Reading a minibinder interface on an Lrp/AsnC family regulator

The target is an Lrp/AsnC family transcriptional regulator from Actinomycetota, or possibly one domain of it: MYSYGRVREGEASFLGGETVKAFVLIKVEPGKIREAFEAISGMRSVVETYCITGPDDIIAVLESDDAKGVSEVVIADLHDVQGIKGTDTRIVVELP

The starting design is a 64-residue minibinder: SEPDRVVIKISMPAPDGRTNSATLVAEGDDVTIEDADGLEDPEFREFLEFQIDLILEARRRRRA

Backbone model:
């Protein structure tokens, strides 16, 4: 089984900081970037939010217990934010 | 009244050290896979199915 940066459920090693971390690049409709930034900054699991240059408008840093939790925020919660045109989710990996 | 089309890209590590990736396009009540690398990996396919289910559920909730 391939682990996506998660710690086995029920292990005390959770205290070792083994959460899933992800960077989400977000495209927003022009004119709605500030509104989207504010909404995203207040979402659960979002620990940092920045407006950025380049092809995307916002980058959010997420921390969750597993990759499915990241997906729930990116898909379910973000669908309620006005002006979202797309997301690109990059899950942080552990180097061998 | 809202943009109907949302593009969702996901990348994740593969067991062989390569990157599996896909682009999901949600438009209306449909989700399509436009661009994908790594669909031969059953864990990646399972994760994509989870993503698609979340997208469809979220869009149903907005329409209700």
């Amino acid at each position: 089984m391939y682990s996506y940066g998660r710690v086995r459920e029920g292990e005390a090693s959770f205290l070792g900081g083994e959460t899933v971390k992800a960077f989400v690049l977000i495209k927003v409709e022009p004119g709605k970037i500030r509104e989207a930034f504010e909404a995203i900054s207040g979402m659960r699991s979002v620990v940092e939010t920045y407006c950025i240059t380049g092809p995307d408008d916002i980058i959010a840093v997420l921390e969750s217990d597993d990759a499915k939790g990241v997906s729930e925020v990116v898909i379910a919660d973000l669908h309620d934010v006005q002006g979202i045109k797309g997301t690109d989710t990059r899950i942080v990996v552990e180097l061998p | 009244s809202e943009p109907d089309r949302v593009v969702i890209k996901i990348s994740m590590p593969a067991p062989d050290g390569r990157t599996n990736s896909a682009t999901l396009v949600a438009e209306g009540d449909d989700v399509t896979i436009e661009d994908a690398d790594g669909l031969e990996d059953p864990e990646f396919r399972e994760f994509l199915e989870f993503q698609i289910d979340l997208i469809l559920e979220a869009r149903r909730r907005r329409r209700a």

The site combines a strand edge with a neighboring helix. The binder's first strand pairs with target K85, T87 and T89 through backbone hydrogen bonds, then runs toward target Y4 and V93. The binder's helix lies along target K68, S71, E72, I75 and H79. All structures here are modelled, and their binding effects are predicted, not measured. Each round alters the incumbent, the best design so far.

Round 1 tries S11P, and the interface likely scores far worse than the start. Binder S11 sits in the pairing strand, grazing target T89, R90 and I91. With proline, the binder has no reliable placement. Proline lacks an amide hydrogen and restricts the backbone, so it probably disrupts strand pairing.

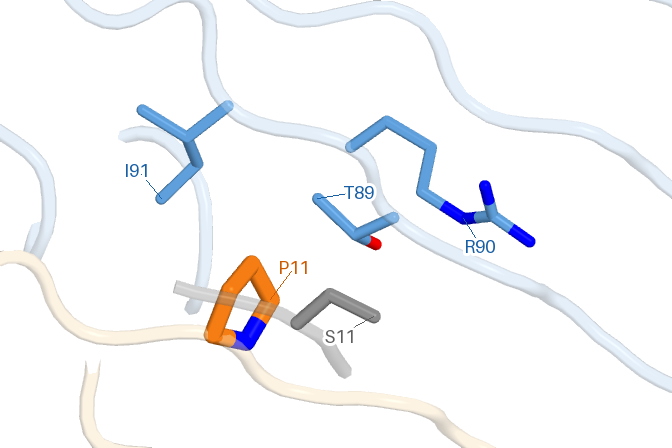
S11P, with the old side chain gray, the new one orange, and target T89, R90 and I91 blue. In every panel, a dashed line is a polar contact in that particular model; the discussion ignores those that don't recur across predictions.

In round 2, the F50K form is predicted to perform far worse than the incumbent. Binder F50, on the helix, rests against target K68 and S71, whereas the lysine version finds no convincing bound arrangement. Losing a broad nonpolar face and placing a positive charge near target K68 could both contribute.

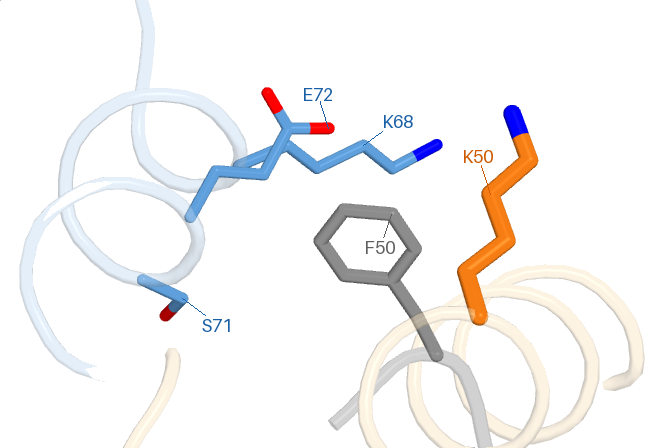
F50K beside target K68, S71 and E72.

Carrying I10L in round 3, the binder is expected to interact more weakly than the incumbent. This strand residue goes from packing against target T89 to merely brushing it. Binder S11 and F50 gain contacts, but binder M12 leaves target Y4 and binder L54 leaves target S71. Isoleucine, branched next to the backbone, may suit the strand better.

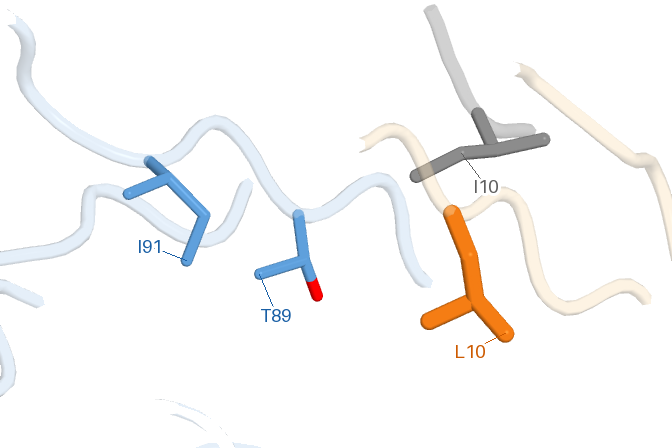
I10L with target T89 and I91.

Round 4 combines M12F/R62L, whose predicted affinity trails the incumbent's by a wide margin. Binder M12, in the strand, had leaned on target Y4, while binder R62, near the helix end, packed against target H79 and hydrogen-bonded to its backbone. No dependable pose emerges, and neither substitution can be blamed alone.

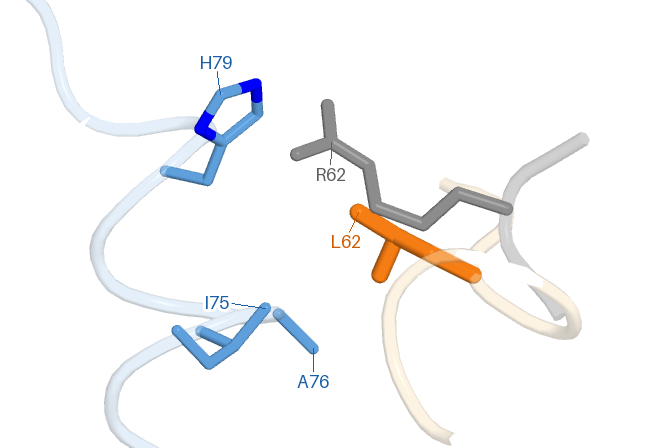
R62L near target I75, A76 and H79, with the old binder laid onto the new pose.

With M12E in round 5, predicted binding goes down. Glutamate still lies against target Y4, as methionine did, though binder A58 loses its contact with target H79. A charged group may be a poorer partner for that aromatic ring than a nonpolar chain.

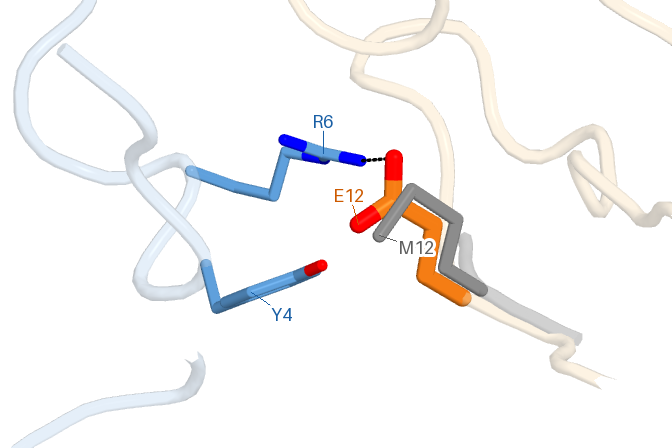
M12E beside target Y4 and R6.

Round 6 tries F50V, and the interface likely scores worse than the incumbent's. Valine does not keep the ring's contacts with target K68 and S71, and the binder helix also loses contacts with target E72 and H79, although binder I8 now meets the latter. Together with F50K, this suggests the position needs size as well as nonpolar character. The starting design remains the incumbent.

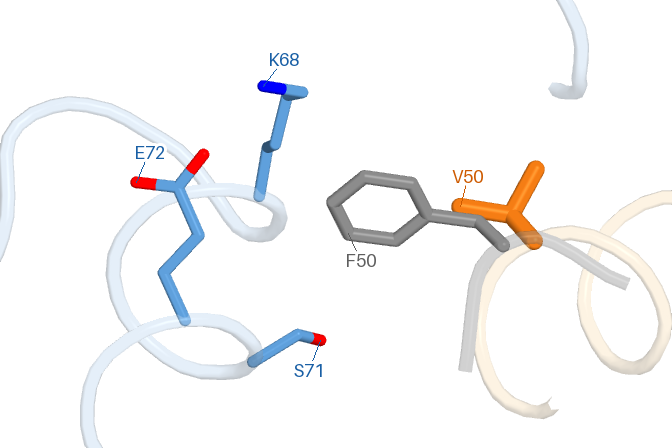
F50V with target K68, S71 and E72.

In round 7, the V6Q form is predicted to perform far better than the incumbent and replaces it. Valine, early in the strand, skimmed target I84, K85 and G86, and glutamine only skims target H79, so its own contacts explain little. Elsewhere, binder I8 packs against target H79, binder I10 meets target I91, and binder S11 pairs with the I91 backbone. Binder V7 loses its bond to target K85, and binder A58 and R59 lose contacts with target H79. The benefit may come from how the whole strand settles.

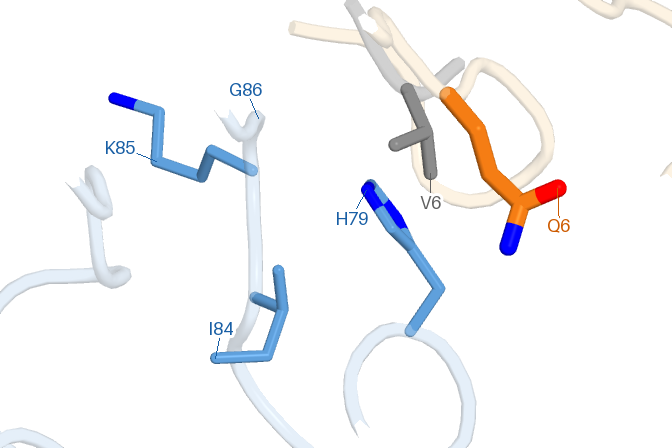
V6Q among target H79, I84, K85 and G86.

Carrying E2P in round 8, the binder forms a modelled interaction that roughly matches the incumbent's. Neither side chain at this loop position holds a lasting contact with the target, and the substitution is set aside.

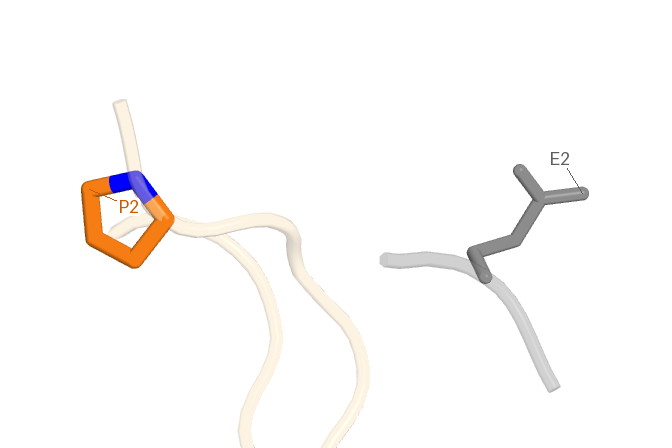
E2P, with the old binder laid onto the new pose and no target residue near enough to draw.

Round 9 brings A14F, whose computed affinity trails the incumbent's. Alanine at the strand's far end grazed target Y2. The ring instead grazes target Y4 and V93, and binder P15 gains packing on V93. The added bulk finds no snug seat, but these contacts do not explain the decline.

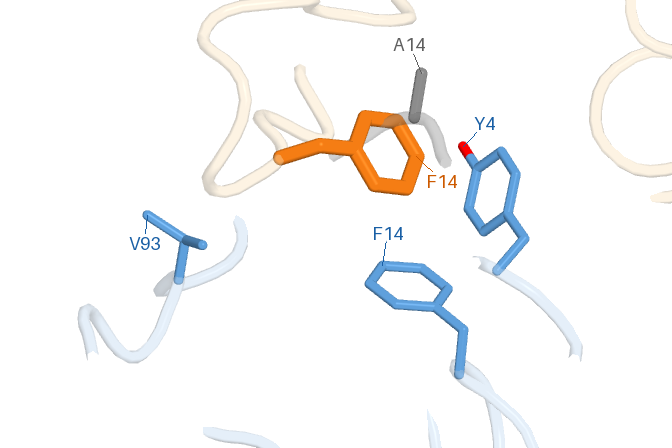
A14F near target Y4, F14 and V93, with the old binder laid onto the new pose.

With L54N in round 10, predicted binding drops sharply. Binder L54 nestles among target S71, E72 and I75, where the helices meet, and the asparagine version cannot be placed with confidence. A shorter, polar amide probably cannot replace that close nonpolar fit.

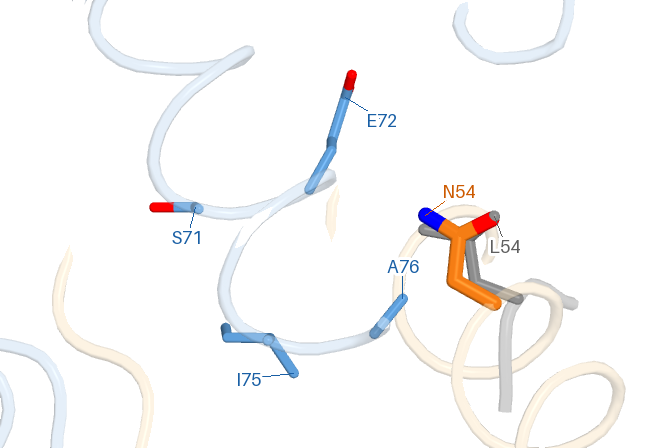
L54N with target S71, E72, I75 and A76.

Round 11 tries L54I, and the interface likely scores far worse than the incumbent's. Isoleucine keeps target E72 and I75 but loses S71. Since it is just as nonpolar as leucine, shape appears to matter here, and branching beside the backbone may also suit the helix less well.

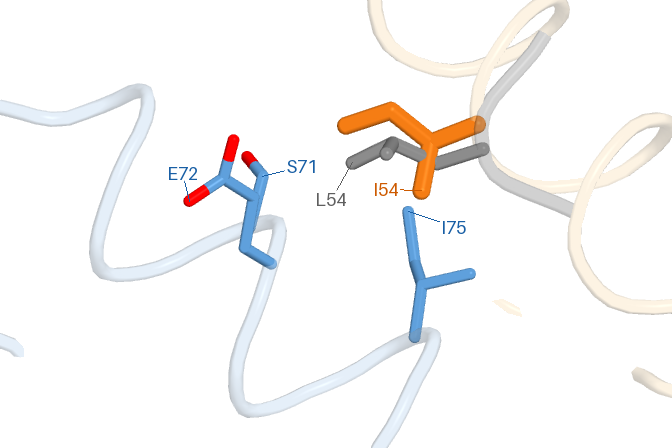
L54I with target S71, E72 and I75.

In round 12, the V7S form is predicted to perform on a par with the incumbent and is not kept. Both residues make the same backbone hydrogen bond to target T87. A contact made through the main chain can plausibly survive a change of side chain.

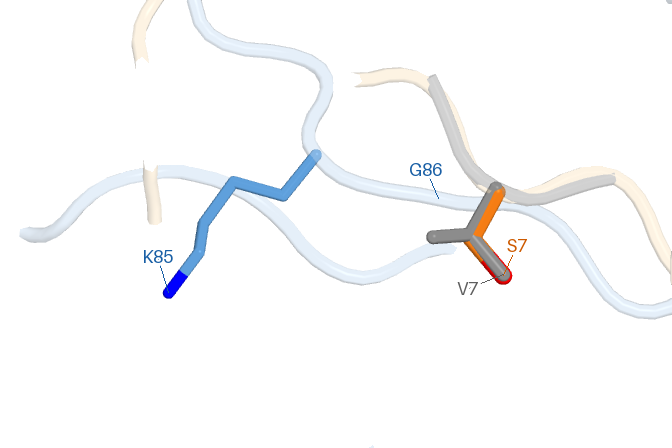
V7S beside target K85 and G86.

Carrying E43D/L54V in round 13, the binder is expected to interact far more weakly than the incumbent. Of these helix residues, E43 only brushed target Y2, while L54 packed against target S71, E72 and I75. The variant has no trustworthy pose. Earlier results make L54V the natural suspect, but this round does not isolate it.

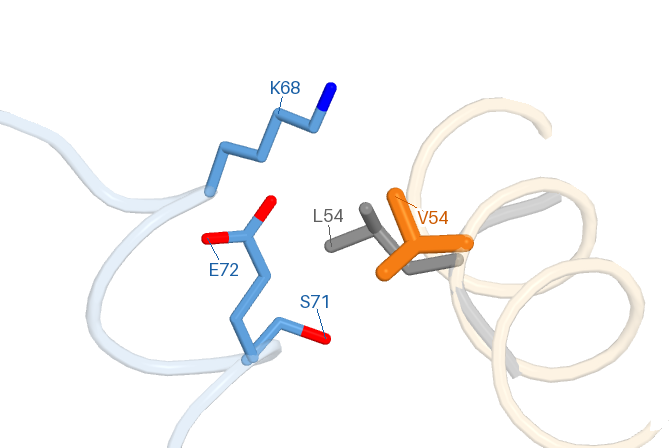
L54V near target K68, S71 and E72, with the old binder laid onto the new pose.

Round 14 combines S11N/P13I, whose predicted affinity falls far below the incumbent's. Binder S11 had paired backbone to backbone with target T89 and I91, whereas asparagine bonds to target D88 and the T89 backbone. Isoleucine at binder position 13 keeps target V93 but loses I91, and binder I10 and M12 also shed packing. The strand seems to loosen, though either substitution could be responsible.

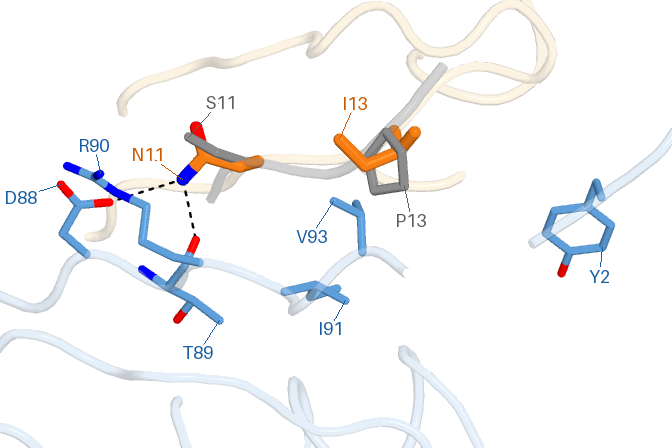
S11N/P13I with target D88, T89, I91 and V93.

With E2P/Q51N in round 15, predicted binding goes up, and both join V6Q in the incumbent. Binder P2 still has no steady partner. On the helix, glutamine had packed against target S71 and I75, while the shorter asparagine hydrogen-bonds to S71 and keeps I75. The pose shifts, and binder E46 forms a salt bridge with target K68. Binder I10 loses its packing, and binder S11 trades main-chain pairing with target T89 for another hydrogen bond to that backbone. Because E2P alone was neutral, Q51N is the likelier contributor.

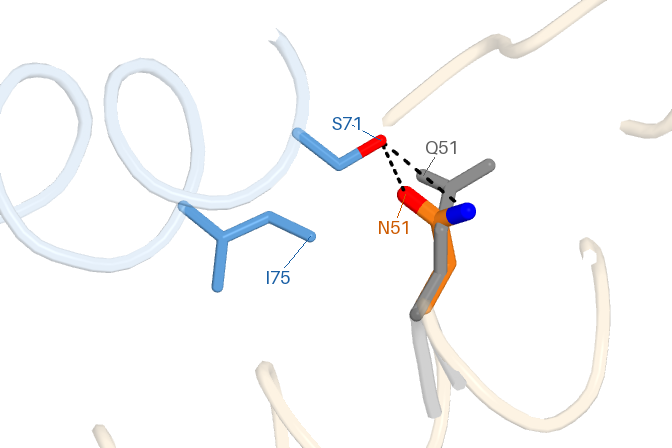
Q51N beside target S71 and I75.

Round 16 tries A58V, and the interface likely scores about the same as the incumbent's. Alanine on the helix scarcely reached target I75. Valine packs against target I75 and A76, but binder L54 loses target S71. Gain and loss may cancel, and alanine stays.

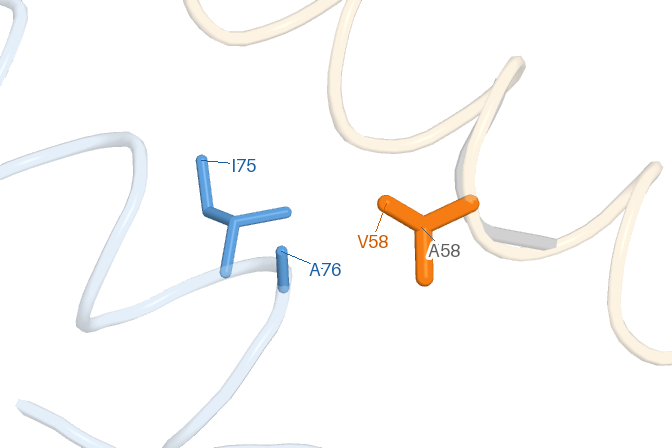
A58V near target I75 and A76, with the old binder laid onto the new pose.

In round 17, the M12L form is predicted to perform better than the incumbent and is carried forward. Methionine by now had no stable target contact, and leucine only lightly meets target Y4 and A67. The pose shifts again, bringing binder P2 against target D80 and binder P3 against target E29 and G83. The gain may therefore be indirect, arising at this distant loop.

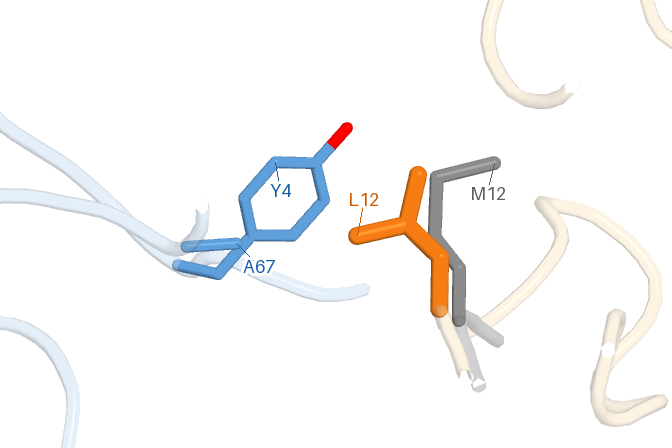
M12L with target Y4 and A67.

Carrying F47Y in round 18, the binder forms a modelled interaction about as strong as the incumbent's. Phenylalanine on the helix lay against target A67 and K68. Tyrosine packs against target L15 and A67 and hydrogen-bonds to target S71, while other binder residues pick up target S13 and F14. The extra contacts bring no evident benefit, and phenylalanine stays.

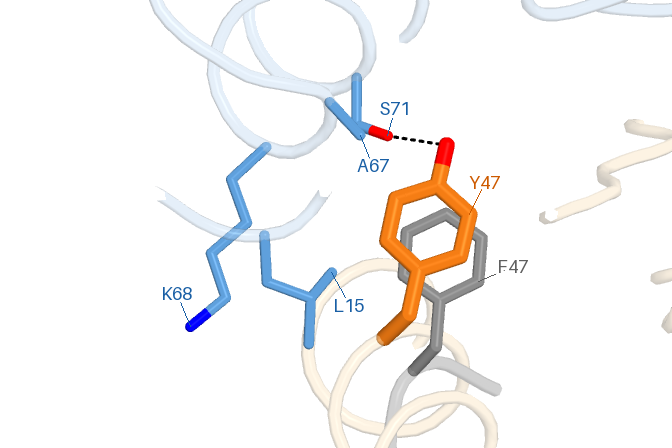
F47Y among target L15, A67, K68 and S71.

The best design overall carries E2P/V6Q/M12L/Q51N, has a confidently modelled interface and is predicted to bind far better than the start: SPPDRQVIKISLPAPDGRTNSATLVAEGDDVTIEDADGLEDPEFREFLEFNIDLILEARRRRRA

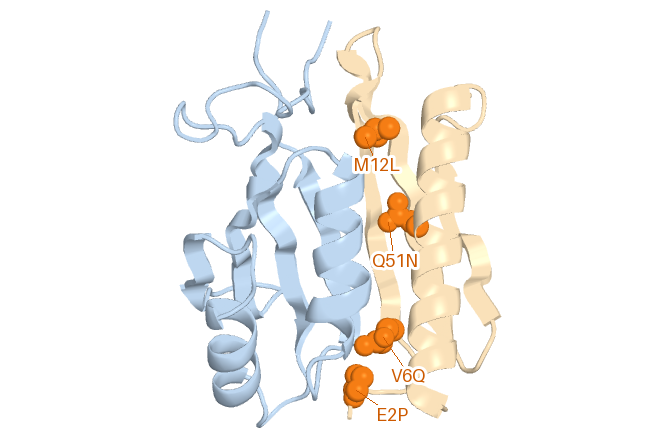
The whole final complex, with the target pale blue, the binder pale orange and side chains that differ from the start as orange spheres.

The predictions favor a binder that pairs a strand with target K85, T87 and T89 and lays a helix beside it. Binder positions 7 and 9 supply the backbone bonds, and position 7 accepts valine or serine. Glutamine is favored at binder position 6, where it ends up hydrogen-bonding to target H79 and the I84 backbone. Further along, the favored strand has isoleucine at 10, serine at 11, leucine at 12, and proline at 13 against target Y4, I91 and V93.

On the binder helix, the predictions favor a large nonpolar ring at 50, asparagine at 51 bonding to target S71, and specifically leucine at 54 against target S71, E72 and I75. Binder E46 and R62 flank this patch with salt bridges to target K68 and D80, though neither is tested alone. The predictions disfavor proline at binder position 11, a negative charge at 12, a bulky ring at 14, a small or positively charged residue at 50, and a polar or differently branched one at 54.